# Reading a nanobody interface on an archaeal CpXC protein

The starting design is a nanobody modelled against a CpXC domain-containing protein from Archaea. Its CDR3 lies along the target's loops and a neighbouring strand, while CDR1, CDR2 and part of the framework gather around a target helix.

Target sequence: MAKIKLKPFACPACKESTLVYVEVEEQKITHAKRYPVIVTAKCSKSHSLVAFVDANFQVRDVESATEATEEEKDATDKAVGYFESF

Starting nanobody: EVQLVESGGGLVQPGGSLTLSCAASGFTFSNAPMAWYRQAPGKKRELVAGVKLSGRTYYADSVKGRFTISRDNAKNSVYLQMNSLRAEDTAVYYCAARELNYSDGRYEYYWGQGTLVTVSS

Predicted complex (target, then binder):
Amino acid sequence: MAKIKLKPFACPACKESTLVYVEVEEQKITHAKRYPVIVTAKCSKSHSLVAFVDANFQVRDVESATEATEEEKDATDKAVGYFESF
Amino acid sequence: EVQLVESGGGLVQPGGSLTLSCAASGFTFSNAPMAWYRQAPGKKRELVAGVKLSGRTYYADSVKGRFTISRDNAKNSVYLQMNSLRAEDTAVYYCAARELNYSDGRYEYYWGQGTLVTVSS
């Protein structure tokens, strides 16, 4: 299985004090039915994150998943977490 | 360089409606989630509504069913339709944006200067 290293991004839950390094299986991106693809990650301080990855393996946006984990099936209505970093 | 300019605030009676607009420039609008925040005197600023790149929306419980956020990527604008306004909706309303910078993986946060909404009989 080929894994691709995504370009690192800051953790929004750490007030951007850490960079997050993520590898994703290439087929998860190339065989996706729709974009962006949701990729879960954790920062070094154990914040749960969701990265939105496009067809070119670029991270378009990142959310904290902590507030939305139990409500992931309702993600449309419960995507408030990433606005809390304002 | 970056500007978020709110408009549409004013004085309105309880039960009335207002539409706030936010015109954005100086960044790639279509790649940025957008939000409306508000701050009443003596209170912390609070998230009111947000819209993601995908068009998915969020609303604070206090405004669900009354407020609608929308975005128009062709006009680089985001809107907040406010219906059934109440005295507790009185606040300065701020447009906000977050942009992920691919070159360093950091987030840029942009804020407007605010538009005042007063709900009073």

All structures and changes in binding described here are computed, not measured. Residues are numbered sequentially along each chain, without an antibody numbering scheme.

The binder's P33, A35 and L47 surround target F83 in the helix. On the strand, binder R98 and K52 form salt bridges with target D61 and E63, respectively. In CDR3, G105 and Y107 hydrogen-bond to the backbone of target A10.

## 1. S103E

S103, in the binder's CDR3, only grazes target K7. What happens when it becomes glutamate?

Predicted affinity rises, and S103E is carried forward. E103 forms a salt bridge with target K7, and this charge pairing probably explains the gain, even though binder K52 loses its salt bridge and binder Y109 its hydrogen bond to target S85.

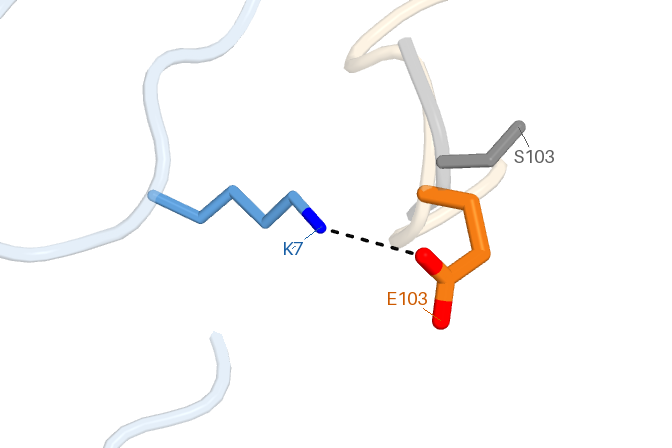
S103E beside target K7, with the old side chain in gray, the new one in orange and the target in blue. Dashes in these pictures mark polar contacts in a single prediction; the description keeps to bonds found in a majority of the models.

## 2. L53I/E99T

In the best design so far, CDR2 residue L53 rests against target D61, while CDR3 residue E99 has no lasting target contact. How do isoleucine and threonine fare in their places?

The pair is predicted to boost binding, and both replacements stay. I53 touches target F52 as well as D61, while binder R106 loses contact with target A10. Packing against the aromatic ring may help, as may removing a negative charge from CDR3, but the two effects cannot be separated.

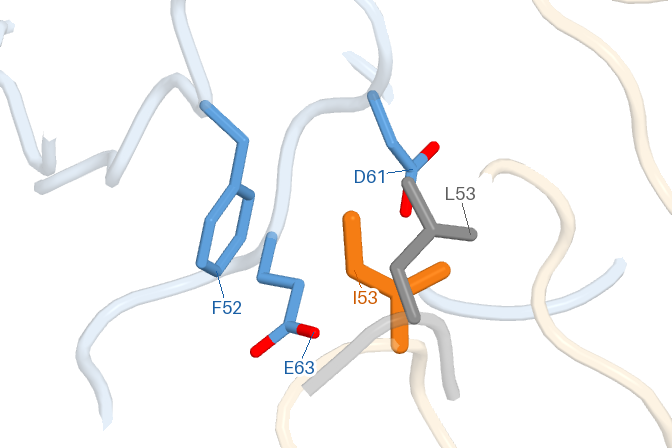
L53I with target F52, D61 and E63.

## 3. A97S/Y109Q

Binder A97 brushes target F83. Binder Y109 packs against that ring and hydrogen-bonds to target E16. What follows from making both CDR3 positions more polar?

Computed binding goes down sharply, and the mutant is set aside. It has no reliable placement on the target, so its contacts cannot be read. Losing the tyrosine's aromatic packing is one possible cause, though A97S may contribute.

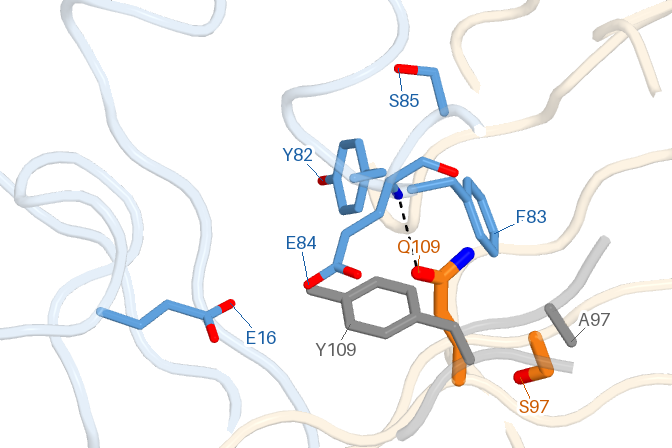
A97S/Y109Q with target E16, Y82, F83 and S85.

## 4. S54N

S54 in CDR2 lies against target F52 and hydrogen-bonds to target E63. What does the somewhat longer asparagine do here?

This mutant is inferior by the score, so serine stays. N54 still touches target F52 but loses the hydrogen bond, suggesting that the short hydroxyl suits the spacing better. Contacts gained elsewhere, including a restored salt bridge from binder K52 to target E63, do not compensate.

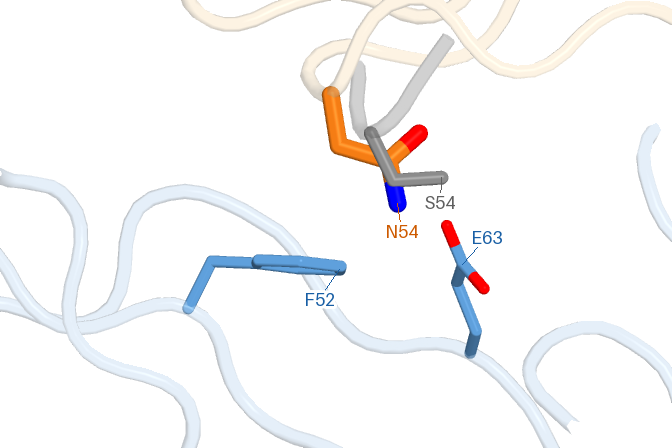
S54N with target F52 and E63.

## 5. Y102T

The ring of Y102 in CDR3 leans on target K7 and Q58. Does trading it for threonine matter?

Predicted affinity is essentially unchanged, and the best design so far keeps its tyrosine. T102 only skims target K7 and V59, so the ring's packing appears to add little.

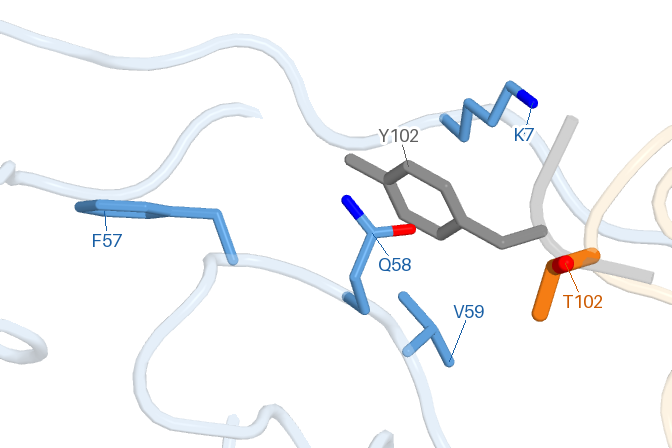
Y102T with target K7, Q58 and V59.

## 6. R56F/Y107F

R56 in CDR2 touches target A68. Y107 in CDR3 covers target A10, P12 and E16 and hydrogen-bonds to the A10 backbone. What if both become phenylalanine?

Predicted affinity falls, and neither replacement is kept. F107 preserves the packing but lacks the hydroxyl for the hydrogen bond, and F56 finds no steady partner. The nanobody also shifts, and its Y109 leaves target F83. The missing bond is a plausible cause, but either replacement could be responsible.

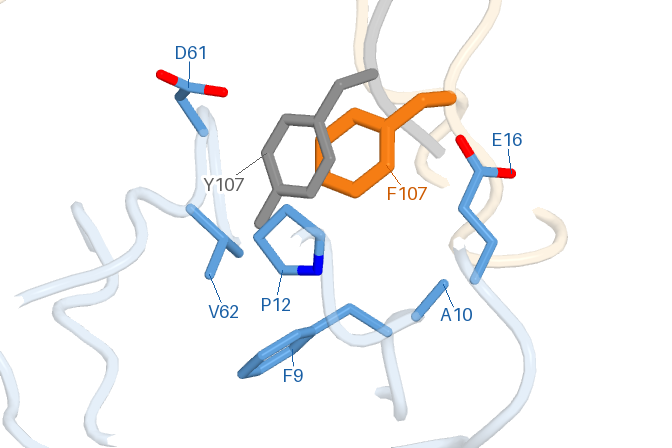
Y107F with target A10, P12 and E16.

## 7. P33E/Y102S

P33 in CDR1 sits against target D61 and Y82, and binder Y102 against target K7 and Q58. How does the interface take a glutamate and a serine?

The combination is predicted to diminish binding greatly and is dropped. S102 hydrogen-bonds to target Q58. E33 touches target F83 but brings its negative charge close to target D61. Since losing the ring at binder position 102 matters little in Y102T, charge repulsion is the likelier cause, although P33E is not tested alone.

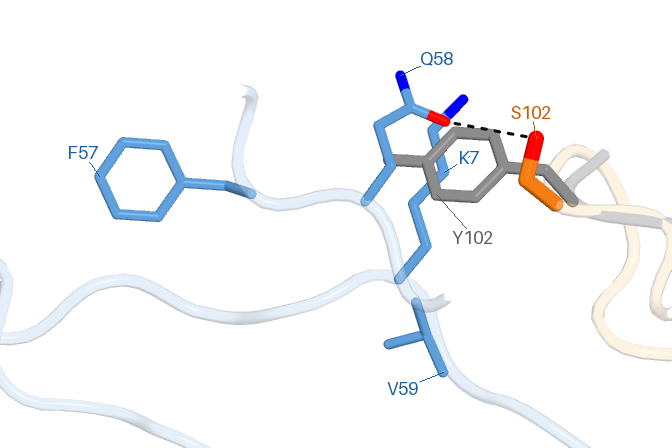
Y102S with target K7, Q58 and V59.

## 8. G105W

G105 in CDR3 makes a backbone-to-backbone hydrogen bond with target A10. What comes of adding a tryptophan side chain?

Computed binding goes down steeply, and glycine remains. No trustworthy bound arrangement emerges. Glycine allows close approach and unusual backbone angles, so a bulky ring probably crowds the site or bends the loop away from its partner.

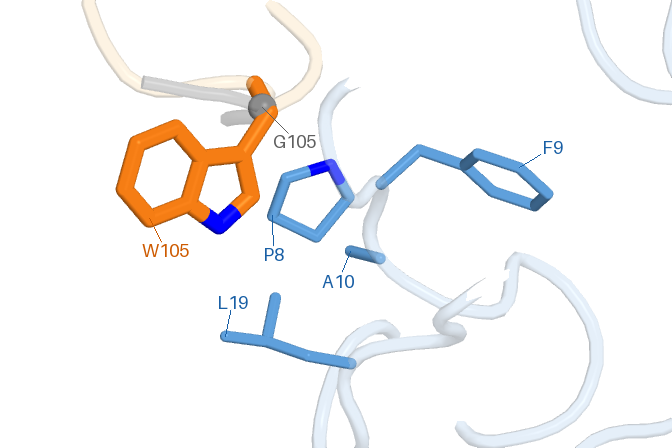
G105W with target P8, F9, A10 and L19.

## 9. R98H/L100F

Binder R98 forms a salt bridge with target D61, hydrogen-bonds to the backbone of target V62 and lies against target F83. Nearby in CDR3, L100 touches target F9 and V59. How do two ring-shaped side chains compare?

The mutant is far inferior by the score and is discarded. Its position on the target is uncertain. Histidine is shorter than arginine and mostly uncharged, so it is unlikely to reproduce those interactions, and the larger phenylalanine may add crowding.

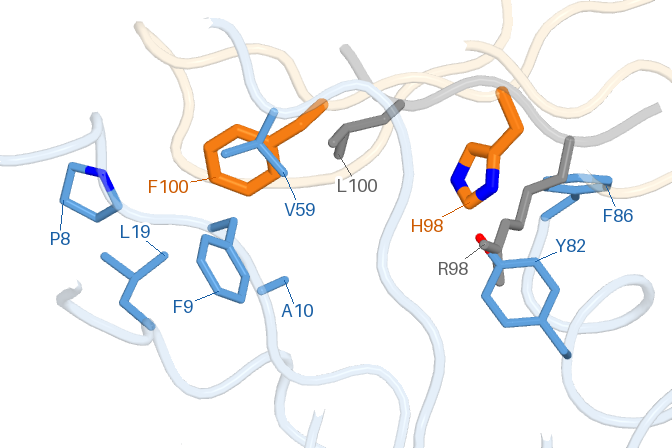
R98H/L100F with target F9, V59, Y82 and F86.

## 10. Y58D/A97I

Y58 in CDR2 rests on target A75 and K78, while binder A97 lightly touches target F83. What do aspartate and isoleucine bring?

Predicted affinity falls, so both are left behind. D58 forms a salt bridge with target K78 and touches target Y82, while I97 has no lasting contact. The nanobody moves, gaining a hydrogen bond between its G50 and target Y82 but losing the contact between its N31 and target R60. The rearrangement may cost more than the new salt bridge supplies.

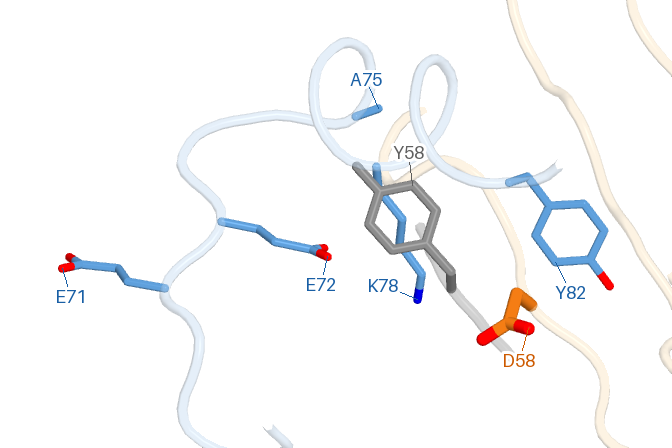
Y58D with target A75, K78 and Y82.

## 11. I53S/D104T

Binder I53 packs against target F52 and D61, and D104 in CDR3 has no steady partner on the target. What happens with a small hydroxyl side chain at each position?

Computed binding goes up, making this the best design so far. S53 stays against target D61 and now hydrogen-bonds to it, while binder P33 loses its contact with that residue. A hydroxyl plausibly suits the carboxylate better than a hydrocarbon does, even without the contact to target F52. D104T also removes a negative charge and may share the credit.

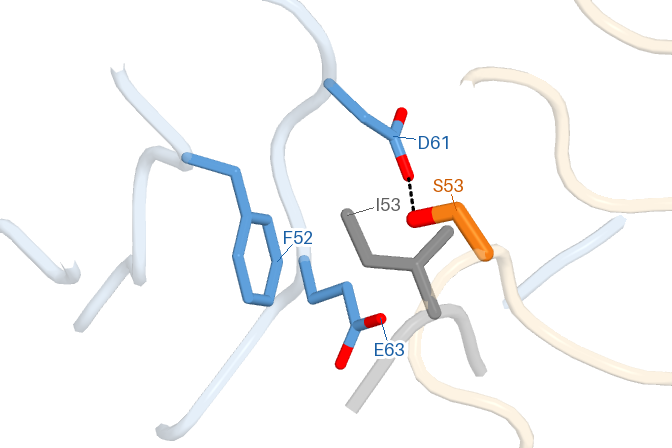
I53S with target F52, D61 and E63.

## 12. M34L/Y107W

M34 in CDR1 scarcely reaches target F83. Binder Y107 lies on target A10 and P12 and hydrogen-bonds to the A10 backbone. Where do leucine and tryptophan take the design?

Predicted affinity falls a long way, and the pair is not kept. W107 retains the hydrogen bond and spreads onto target E16, D61 and V62, while L34 makes no steady contact. These local contacts do not explain the drop. Binder P33 and R98 both lose their hold on target F83, however, which may outweigh the added surface.

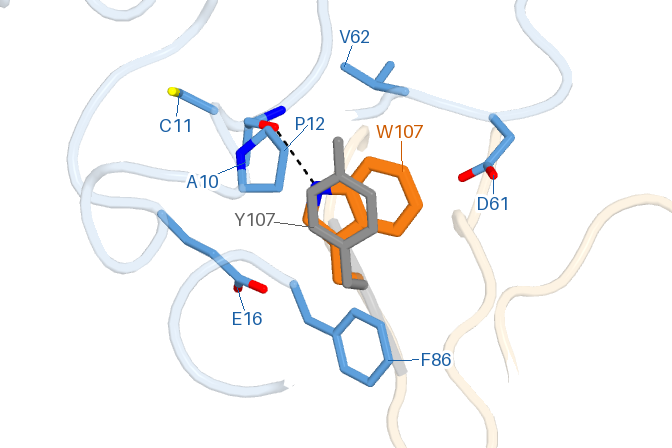
Y107W with target A10, P12, E16, D61 and V62.

## 13. A35M

The methyl group of binder A35 sits against target F83. What is the effect of a longer hydrophobic side chain?

Methionine is predicted to diminish binding severely, so alanine stays. The nanobody shifts, and its M35, Y37 and Y109 meet target T76, while its P33 and R98 lose target F83. The small alanine probably leaves room for the target's ring that methionine takes away.

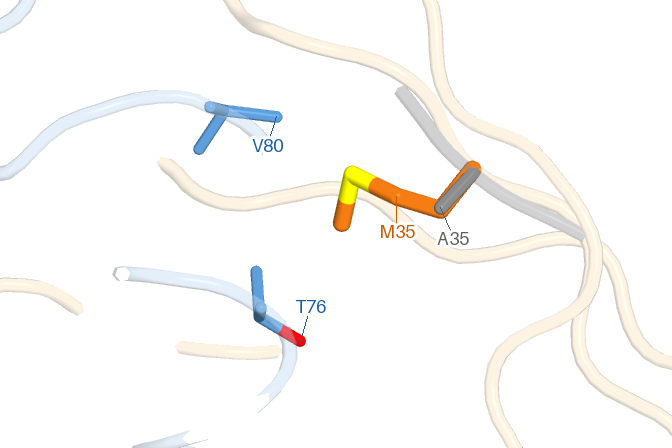
A35M with target T76 and V80, the old binder laid onto the new pose.

## 14. A97Y/G105M

Binder A97 makes glancing contact with target F83, and binder G105 pairs with the backbone of target A10. What if both small residues grow?

This mutant is far inferior by the score and goes no further. The prediction yields no dependable complex. The result agrees with G105W in suggesting that this position needs glycine, although the tyrosine could be disruptive too.

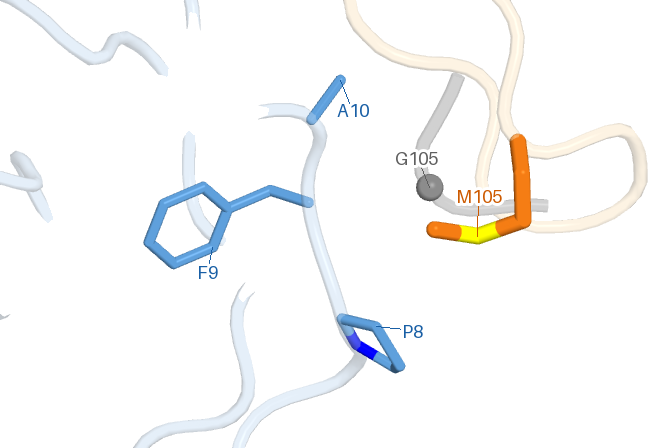
G105M with target P8, F9 and A10.

## 15. K52S

In the best design so far, K52 in CDR2 lies against target E63 without a salt bridge. How does serine do in its place?

Computed binding goes down by a wide margin, and lysine is retained. With no convincing placement for the mutant, contacts cannot settle the reason. Lysine's reach and positive charge near the acidic strand may matter more than its modest contact suggests.

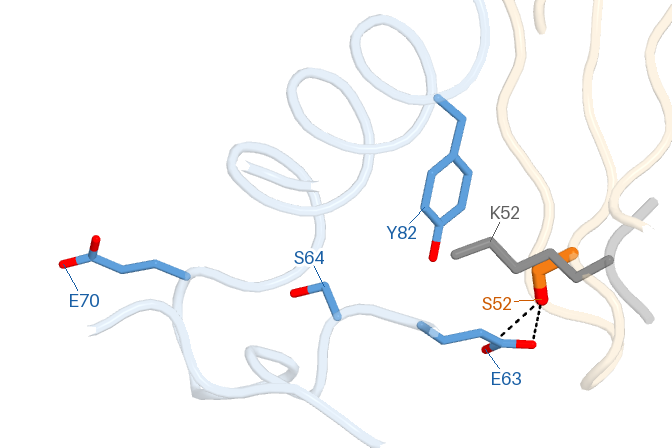
K52S with target E63, S64, E70 and Y82.

## 16. R56S/Y59W

Binder R56 now just grazes target E63, and Y59, also in CDR2, has no steady target contact. What results from replacing them with serine and tryptophan?

Predicted affinity falls sharply, and neither replacement is adopted. The mutant cannot be placed with confidence, and the old contacts offer little explanation. Losing a positive charge near an acidic surface or distorting CDR2 are both possible causes.

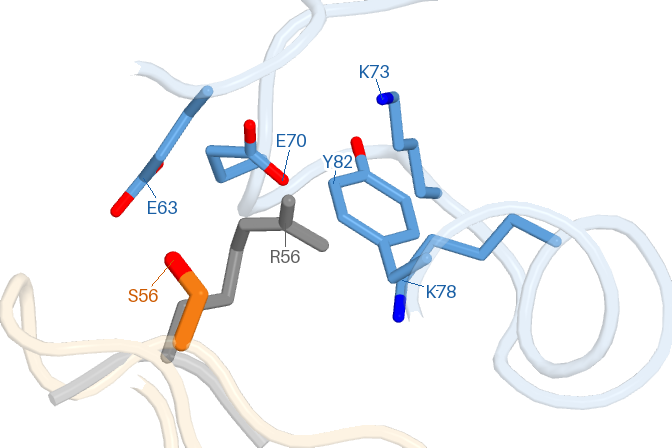
R56S with target E63, E70, K73, K78 and Y82, the mutant laid onto the earlier design's pose.

## What this target wants from a binder

The best design overall is mutant 11, which carries L53S/E99T/S103E/D104T relative to the start. It is far superior to the start by the score, and its interface is predicted with confidence.

Final nanobody: EVQLVESGGGLVQPGGSLTLSCAASGFTFSNAPMAWYRQAPGKKRELVAGVKSSGRTYYADSVKGRFTISRDNAKNSVYLQMNSLRAEDTAVYYCAARTLNYETGRYEYYWGQGTLVTVSS

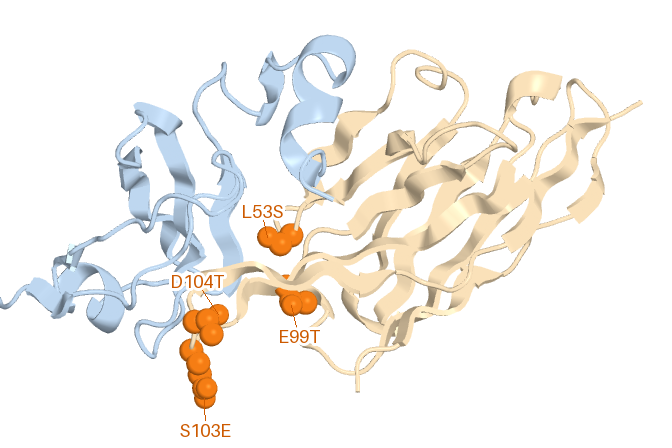
The final complex, with the target in pale blue, the binder in pale orange and the side chains that differ from the start as orange spheres.

Along the target's acidic strand, the predictions favor positive charges and short hydrogen-bond donors. Binder R98 and S53 engage target D61, while binder K52 and S54 engage target E63. Single replacements support K52 and S54, whereas the evidence for R98 and S53 comes from pairs.

Around target F83, they favor a compact cradle of binder P33 and A35, with binder Y37 bonding to the target backbone. At the target's loops, they favor binder G105 and Y107 to hold the backbone of target A10, and glutamate at binder position 103, near target K7. Binder position 102 tolerates threonine.

The predictions disfavor bulk at binder positions 35 and 105 and, less certainly, an acidic side chain beside target D61 or a different aromatic ring at binder position 107. An extra salt bridge or a broader contact is no assurance of better predicted binding when existing interactions are displaced.